The target is bacterial 7,8-dihydroneopterin aldolase.

Target sequence: MGIITVSGIKLYAYHGCMQEEAKIGSDYEVDIMIESDLSKAAMSDNLKQTVDYVAVNKIVTEEMAIRSNLLEHVVQRIIAKLTNNHPEIVFMEVSVAKLNPPINGNVNRVVVTEFFEKPLDDLQ

Starting antibody Fv, numbered sequentially along each chain: VH: QVQLVQSGAEVKKPGSSVKVSCKASGGTLSSYTLSWVRQAPGQGLEWMGRIFPRSGTTNYAQKFQGRVTITADKSTSTAYMELSSLRSEDTAVYYCARYKGVIKGDLYTTTLYVWGQGTAVTVSS VL: DIQMTQSPSSLSASVGDRVTITCRASQSVYESLSWYQQKPGKAPKLLIYAADTLESGVPSRFSGSGSGTDFTLTITSLQPEDFATYYCQQNLTTPLTFGQGTKVEIK

Co-folded model of the target and the binder:
């Protein structure tokens, strides 16, 4: 098992339900932890089968550039794209933080976190 | 087949706590991701919270925040839901249900595909 | 929280009828929606996930459609064993809320 953590991906994006959010945008920070089954890559000596931080950053940047009303939707798109492109991923945690959100109170950030977990069922 | 078997019915007094267990059987699990859902008599389904045992992360519905604790013991493949400060309106059947994650197009989503048999909890004086 | 509203709250139909149940979300949930069947005294059973994908072992007379805020469960030829209450659930954001249910009674 291999672990990659990509922390503090800083982006400007326009997510949210409010009109101001779509026009003005906000600063965002994305954190991703990925656990991969590297047994196939190690056996074949094929490093192209492994997810790396360049691939993660590219996918995050692309998906964050597509506006969504809900941060949960963005997180689900990131998970889907990474798992589709990298079937070796067995577990993933994705956090998307909107910094200085336009909500009531003194809130520094709103964070949405979601997990991917490949089923280890023995249904076969 | 994976099956979820829950602990038996309980009768509790107001102000006390209840801890319901949910054991996975009939298969091999290295991780045990699940939700807890309750149903009051004659009422609909109400999602309470979930746990990802691999990370220990939980999410609770705001209504239960501060009163519910969901835990998992991977060595016994058993999850627990503890609800404290019980009231008569907590009388319900409590279900555990296992997640599966699915990809449809460019969207990752989840669903509750295996359910436990339910645990009746009665809160009365 | 995303509220899920089902319609109708109950209905009566004959064996062989086409039955349609709707579910409306208070905001878009995209395709992140599940349908469950629950018979009296039993746990819910998954029928459809991701709005329109039939769970393994579920009869083909059940189908789902919709995206965004409006979703439909259809039973194309109602059978005696389909007497049950049906629930939708959004799977996009916690709390993963359910609709209030639709009771289907067979005449």
């Amino acid at each position: 098992m291999g672990i990659i953590t990509v922390s503090g991906i800083k982006l400007y994006a326009y997510h949210g339900c409010m009109q101001e959010e779509a026009k003005i945008g906000s600063d965002y920070e994305v954190d991703i932890m990925i656990e991969s089954d590297l047994s196939k890559a190690a056996m074949s000596d094929n490093l192209k089968q492994t997810v790396d931080y360049v691939a993660v950053n590219k996918i995050v940047t692309e998906e964050m550039a597509i506006r969504s009303n809900l941060l949960e939707h963005v997180v689900q798109r990131i998970i889907a794209k990474l798992t589709n492109n990298h079937p070796e991923i067995v577990f993933m945690e994705v956090s998307v933080a909107k910094l200085n959100p336009p909500i009531n109170g003194n809130v520094n950030r709103v964070v949405v976190t979601e997990f991917f977990e490949k089923p280890l069922d023995d249904l076969q | 087949q994976v099956q979820l078997v829950q602990s038996g019915a309980e009768v509790k007094k107001p102000g006390s706590s209840v801890k319901v267990s949910c054991k996975a059987s009939g298969g091999t699990l290295s991780s045990y991701t699940l939700s807890w859902v309750r149903q009051a008599p004659g009422q609909g389904l109400e999602w309470m919270g979930r746990i990802f045992p691999r990370s220990g992360t939980t999410n609770y519905a705001q209504k239960f925040q501060g009163r519910v604790t969901i835990t998992a013991d991977k060595s016994t493949s058993t999850a627990y839901m503890e609800l404290s400060s019980l009231r008569s309106e907590d009388t319900a059947v409590y279900y555990c249900a296992r997640y599966k994650g699915v990809i449809k197009g460019d969207l990752y989503t989840t669903t509750l595909y295996v359910w436990g048999q339910g645990t009746a909890v009665t809160v009365s004086s | 929280d995303i509220q899920m509203t089902q319609s109708p709250s109950s209905l009566s139909a004959s064996v062989g009828d086409r039955v349609t149940i709707t579910c409306r979300a208070s905001q878009s949930v995209y395709e992140s929606l599940s349908w469950y069947q629950q018979k009296p005294g039993k746990a819910p059973k998954l029928l459809i996930y991701a709005a329109d994908t039939l769970e393994s072992g579920v009869p083909s007379r059940f189908s789902g459609s919709g995206s965004g805020t409006d979703f439909t469960l259809t039973i194309t030829s109602l059978q005696p064993e389909d007497f049950a209450t049906y629930y939708c659930q959004q799977n996009l954001t916690t709390p993963l809320t359910f609709g209030q249910g639709t009771k289907v009674e067979i005449k």

Every structure here, and every gain, loss or tie, comes from computation rather than measurement.

## Mutant 1: Histidine and aspartate

We begin with heavy-chain Y113H and light-chain S32D, and the predicted effect is neutral. Heavy-chain Tyr113 only grazes the target's Asp121, and histidine finds no lasting partner. In CDR-L1, aspartate keeps serine's hydrogen bond to the target's Gln76. The starting design remains the parent, our best so far.

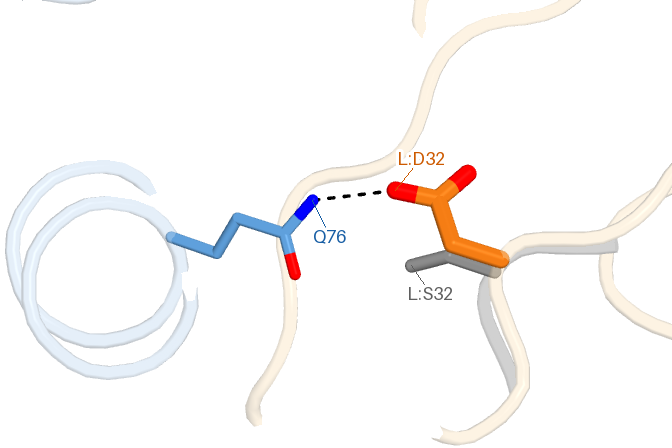
Light-chain S32D beside target Gln76, with the old side chain gray, the new one orange and target residues blue. Each close-up shows one of several predicted models, with close polar atoms joined by dashes; the text goes by what most predictions agree on, which may be fewer bonds.

## Mutant 2: Heavy-chain 33 and 106

Heavy-chain T33Y with D106N ranks higher. In CDR-H1, threonine hydrogen-bonds to the target's Glu117, whereas tyrosine bonds to Glu114 and lies against Glu114 and Phe115. Heavy-chain 106 only skims the target's helix with either side chain. The ring's added contact is the likelier explanation, though neither swap is tested alone. Both go forward.

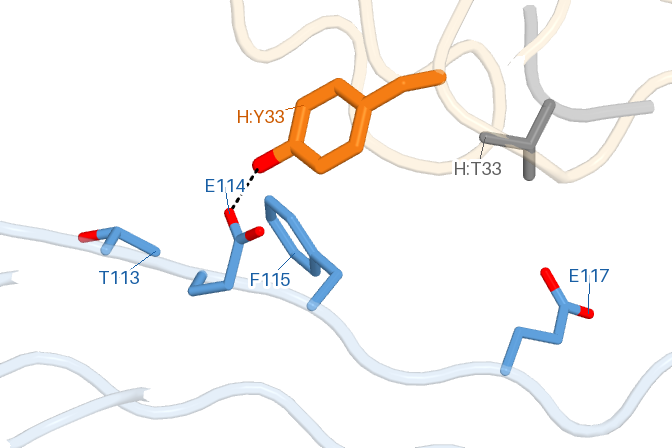
Heavy-chain T33Y with target Thr113, Glu114, Phe115 and Glu117.

## Mutant 3: Neighbors in CDR-H3

With heavy-chain L107Y and Y108V, computed binding goes down sharply. In the parent, Leu107 rests on the target's Gln76, while Tyr108 bonds to the backbone at Gln76 and Phe115 and nestles against Ile79, Ala80 and Phe116. The mutant cannot be placed reliably on the target. Valine may be too small to fill that space, but the added bulk at 107 could also matter. We keep the parent.

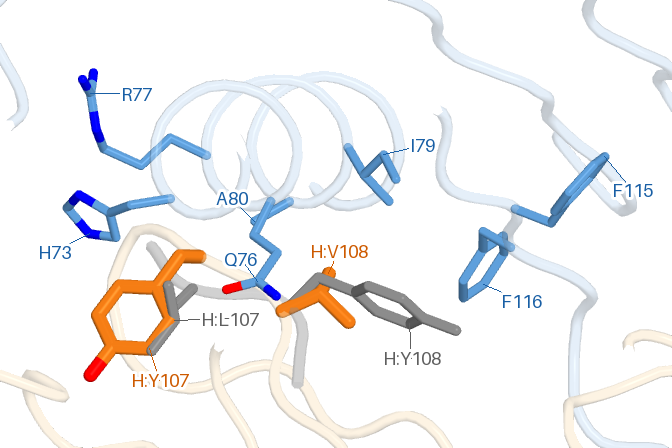
Heavy-chain L107Y and Y108V near target Gln76, Ile79, Ala80 and Phe116.

## Mutant 4: Glycine in CDR-H2

Heavy-chain R54G, on its own, brings a large predicted loss. Arginine forms a salt bridge with the target's Glu35 and leans on Phe91. Glycine can do neither, and no trustworthy pose emerges. The arginine looks like an anchor, though glycine may also loosen the loop. It stays.

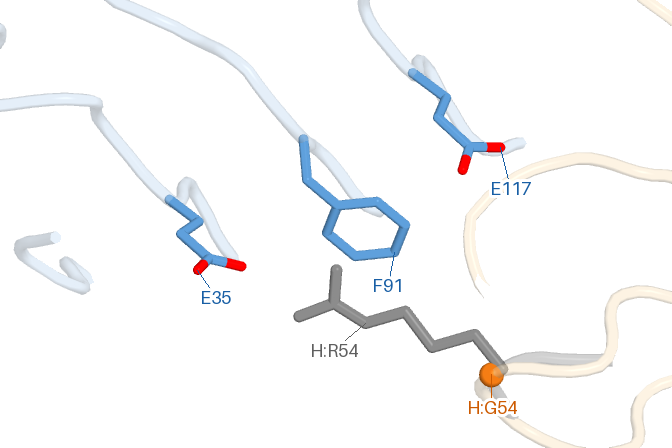
Heavy-chain R54G with target Glu35, Phe91 and Glu117.

## Mutant 5: An isomer in CDR-L3

Light-chain L92I is predicted to be helpful. Leucine touches the target's Leu70 and His73, and its backbone bonds to Gln76. Isoleucine gives up that bond but adds Glu72 to its packing partners. Two hydrogen bonds elsewhere also disappear, so the benefit probably comes from a better-fitting shape. This is our new parent.

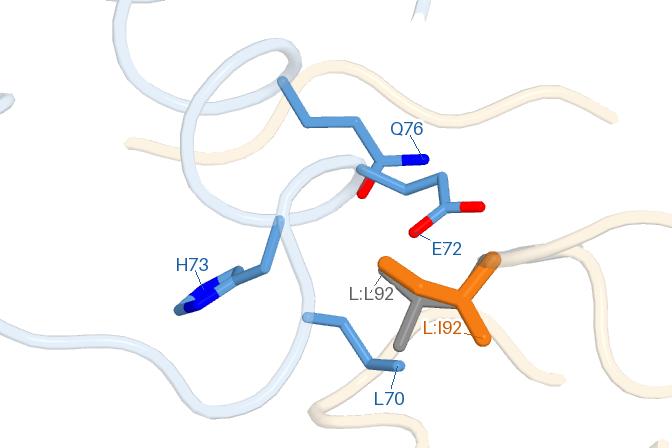
Light-chain L92I among target Leu70, Glu72, His73 and Gln76.

## Mutant 6: Rings at heavy-chain 31 and 54

Heavy-chain S31H plus R54F ranks lower. Histidine turns a glancing contact with the target's Glu117 into a hydrogen bond and packing. Phenylalanine still meets the target's Phe91 but cannot form the salt bridge to Glu35. The missing charge plausibly outweighs what histidine adds, and both swaps are dropped.

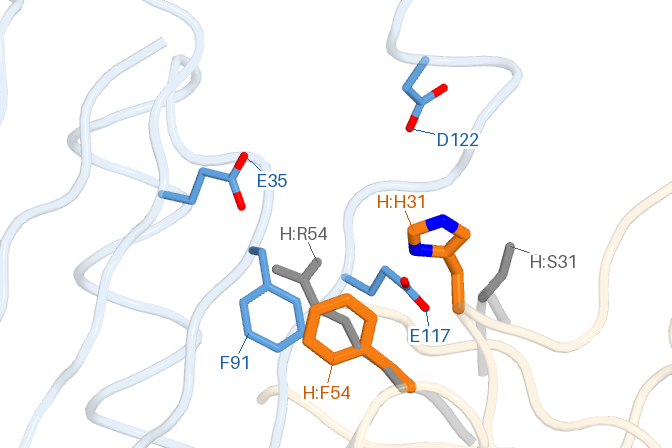
Heavy-chain S31H and R54F near target Glu35, Phe91 and Glu117.

## Mutant 7: Heavy-chain 55 and 103

Next come heavy-chain S55R and I103H, a predicted gain. Arginine keeps serine's contact with the target's Phe115 and reaches Glu93 for a salt bridge. In CDR-H3, isoleucine hardly meets the helix, while histidine settles against the target's Ala80 and Phe116 and hydrogen-bonds to Thr83. Heavy-chain Arg54 also picks up a salt bridge to the target's Glu117. Either swap could be responsible, and we carry both forward.

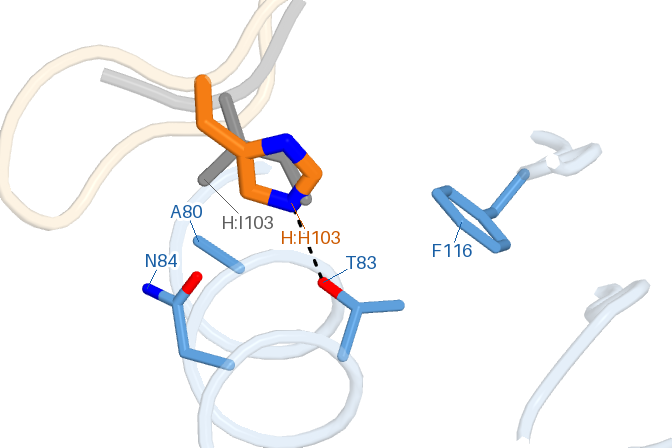
Heavy-chain I103H with target Ala80, Thr83, Asn84 and Phe116.

## Mutant 8: Light-chain 30 and 93

Light-chain Y30R together with T93H ranks far lower. Arginine touches the target's His73 as tyrosine does, and histidine keeps threonine's bond and packing with Glu72. The local contacts therefore don't explain the drop. Farther away, the heavy chain loses links to the target's Glu114, Glu117 and His73, perhaps because the antibody shifts. The parent stands.

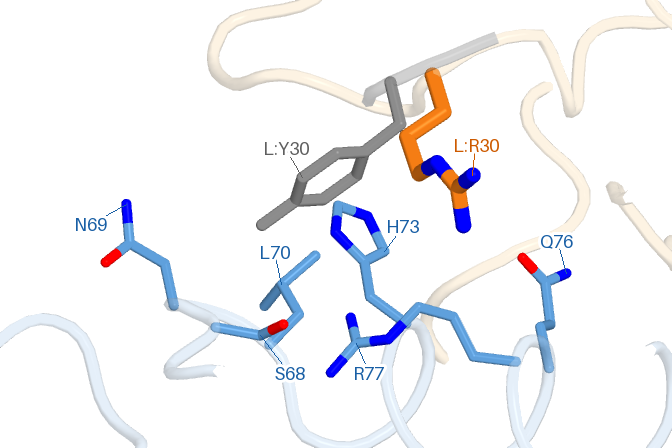
Light-chain Y30R near target Leu70, His73, Gln76 and Arg77.

## Mutant 9: Smaller side chains

Computed binding goes up with heavy-chain Y99S and light-chain T93A. Neither residue at heavy-chain 99 holds a steady target contact. Alanine loses threonine's hydrogen bond to the target's Glu72 but still packs there. Meanwhile, heavy-chain Ser31 and Tyr32 gain bonds to the target's Glu117, and Tyr32 to the Phe115 backbone. Trimming may let CDR-H1 sit better, though we can't say which swap matters. Both join the parent.

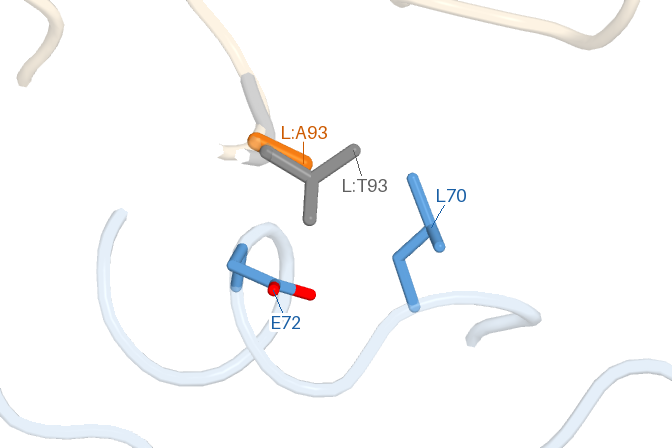
Light-chain T93A beside target Leu70 and Glu72.

## Mutant 10: Phenylalanine in CDR-L1

The predicted effect of light-chain S32F is negative. Serine's hydrogen bond to the target's Gln76 becomes plain packing, and heavy-chain Tyr108 loses its backbone bond to that same residue. Since aspartate was tolerated earlier, this spot seems to suit a small polar side chain. We keep serine.

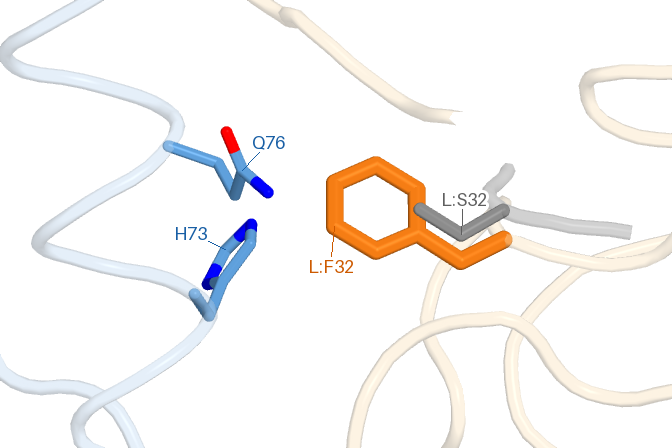
Light-chain S32F with target His73 and Gln76.

## Mutant 11: Lysine and glutamate

Heavy-chain R55K with Y108E is predicted to be very harmful. In the parent, Arg55 pairs with the target's Glu93 and lies on Phe91 and Phe115, while Tyr108 covers Ile79, Ala80 and Phe116. The mutant has no dependable pose. Lysine preserves the charge, so we suspect the glutamate, which would bring an acid into a nonpolar patch. Neither swap is kept.

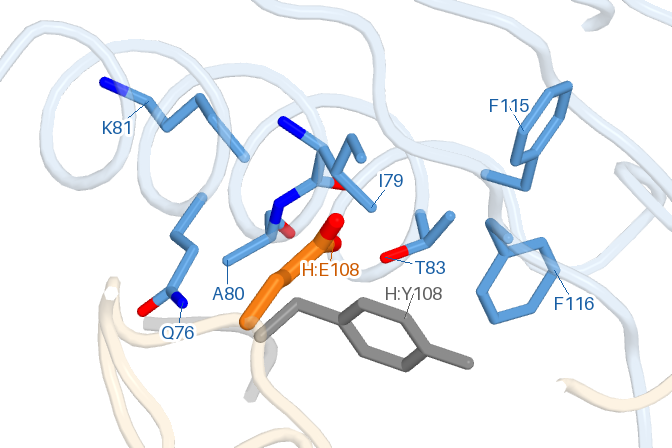
Heavy-chain Y108E, laid onto the parent's pose, near target Gln76, Ile79, Ala80 and Phe116.

## Mutant 12: Heavy-chain 54 and light-chain 30

Combining heavy-chain R54N and light-chain Y30R gives a predicted loss. Asparagine forfeits the salt bridges to the target's Glu35 and Glu117 and only brushes Phe91. The light-chain arginine still touches the target's His73 but sits near Arg77, where like charges may repel. Both could contribute, and the parent is unchanged.

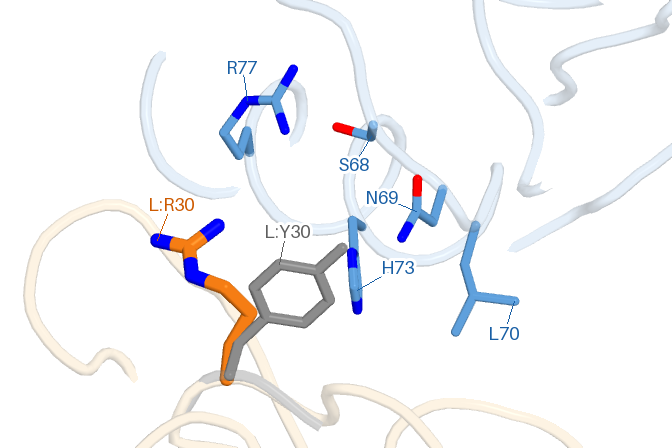
Light-chain Y30R near target Asn69, Leu70, His73 and Arg77.

## Mutant 13: Ring for ring

Heavy-chain Y32F and F52H are predicted to be harmless, with no real gain. Phenylalanine at 32 loses tyrosine's hydrogen bonds but packs against the target's Phe115 and Glu117. Histidine at 52 keeps the old contacts with Phe91 and Phe115. Having a ring may matter more here than its identity. We stay with the parent.

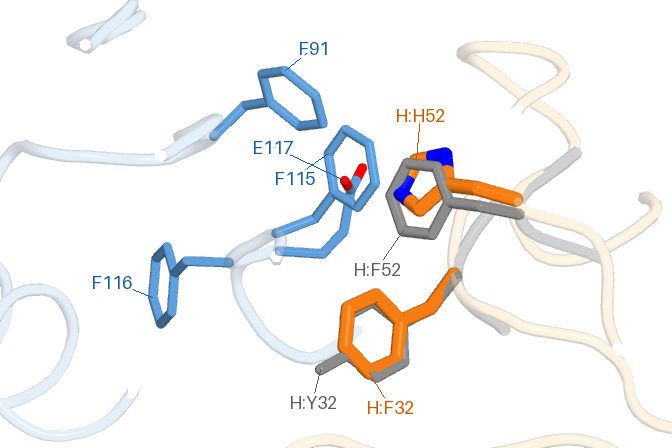
Heavy-chain Y32F and F52H with target Phe91, Phe115, Phe116 and Glu117.

## Mutant 14: Amides at heavy-chain 50 and 108

For heavy-chain R50Q and Y108N, computed binding goes down. Glutamine loses arginine's salt bridge to the target's Glu114 and finds no steady replacement. Asparagine keeps the backbone bond to the target's Gln76, adds another bond there and still touches Ile79 and Ala80, but no longer reaches Phe116. Either missing contact could account for the drop, and we discard both swaps.

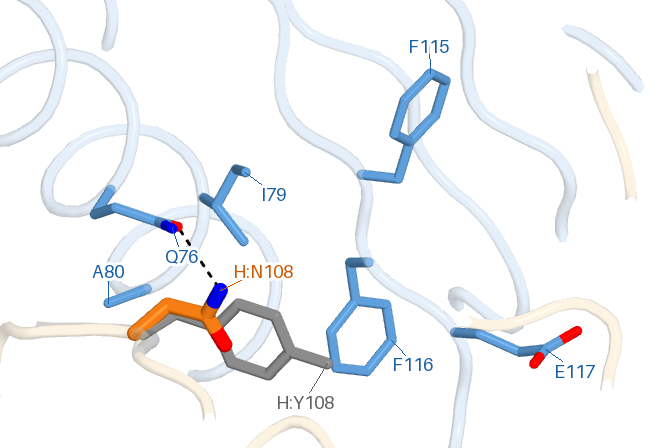
Heavy-chain Y108N near target Gln76, Ile79, Ala80 and Phe116.

## Mutant 15: Histidine and lysine in CDR-H2

Heavy-chain F52H with R54K ranks about level with the parent. Histidine again sits on the target's Phe91 and Phe115. Lysine lets go of Glu117 but retains the Glu35 salt bridge and Phe91 contact. Set beside glycine, phenylalanine and asparagine, this suggests that position 54 needs a long, positive side chain. The parent stays.

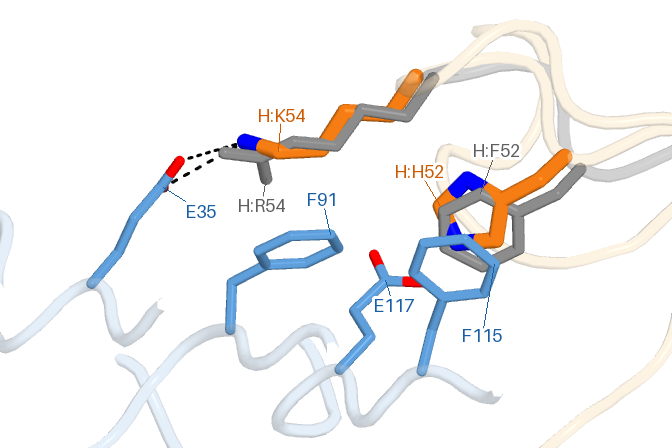
Heavy-chain F52H and R54K with target Glu35, Phe91, Phe115 and Glu117.

## What this target wants

The best design is mutant 9, which ranks far higher than the start and has a confidently predicted interface. It carries heavy-chain T33Y, S55R, Y99S, I103H and D106N, and light-chain L92I and T93A.

Final sequence: VH: QVQLVQSGAEVKKPGSSVKVSCKASGGTLSSYYLSWVRQAPGQGLEWMGRIFPRRGTTNYAQKFQGRVTITADKSTSTAYMELSSLRSEDTAVYYCARSKGVHKGNLYTTTLYVWGQGTAVTVSS VL: DIQMTQSPSSLSASVGDRVTITCRASQSVYESLSWYQQKPGKAPKLLIYAADTLESGVPSRFSGSGSGTDFTLTITSLQPEDFATYYCQQNIATPLTFGQGTKVEIK

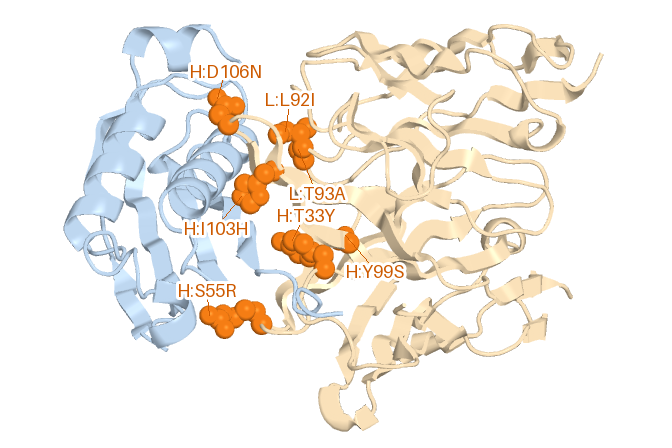
The final complex, with the target pale blue, the binder pale orange and side chains that differ from the start as orange spheres.

On the target's strands, the predictions favor positive charges facing the glutamates and rings against the phenylalanines. Heavy-chain 54 has the clearest support, with arginine or lysine reaching Glu35. Heavy-chain Arg50 and Arg55 pair with Glu114 and Glu93, while rings at 32, 33 and 52 cover Phe115.

Along the target's helix, they favor heavy-chain Tyr108 over Ile79, Ala80 and Phe116, with His103 bonding to Thr83. On the light chain, they favor a small polar residue at 32 for Gln76, isoleucine at 92 against Leu70, Glu72 and His73, and room for just alanine at 93.

Avoid an uncharged heavy-chain 54 or a bulky ring at light-chain 32. Be wary, too, of replacing heavy-chain Tyr108 or putting arginine at light-chain 30: every such mutant ranks lower, although each also carries a second swap.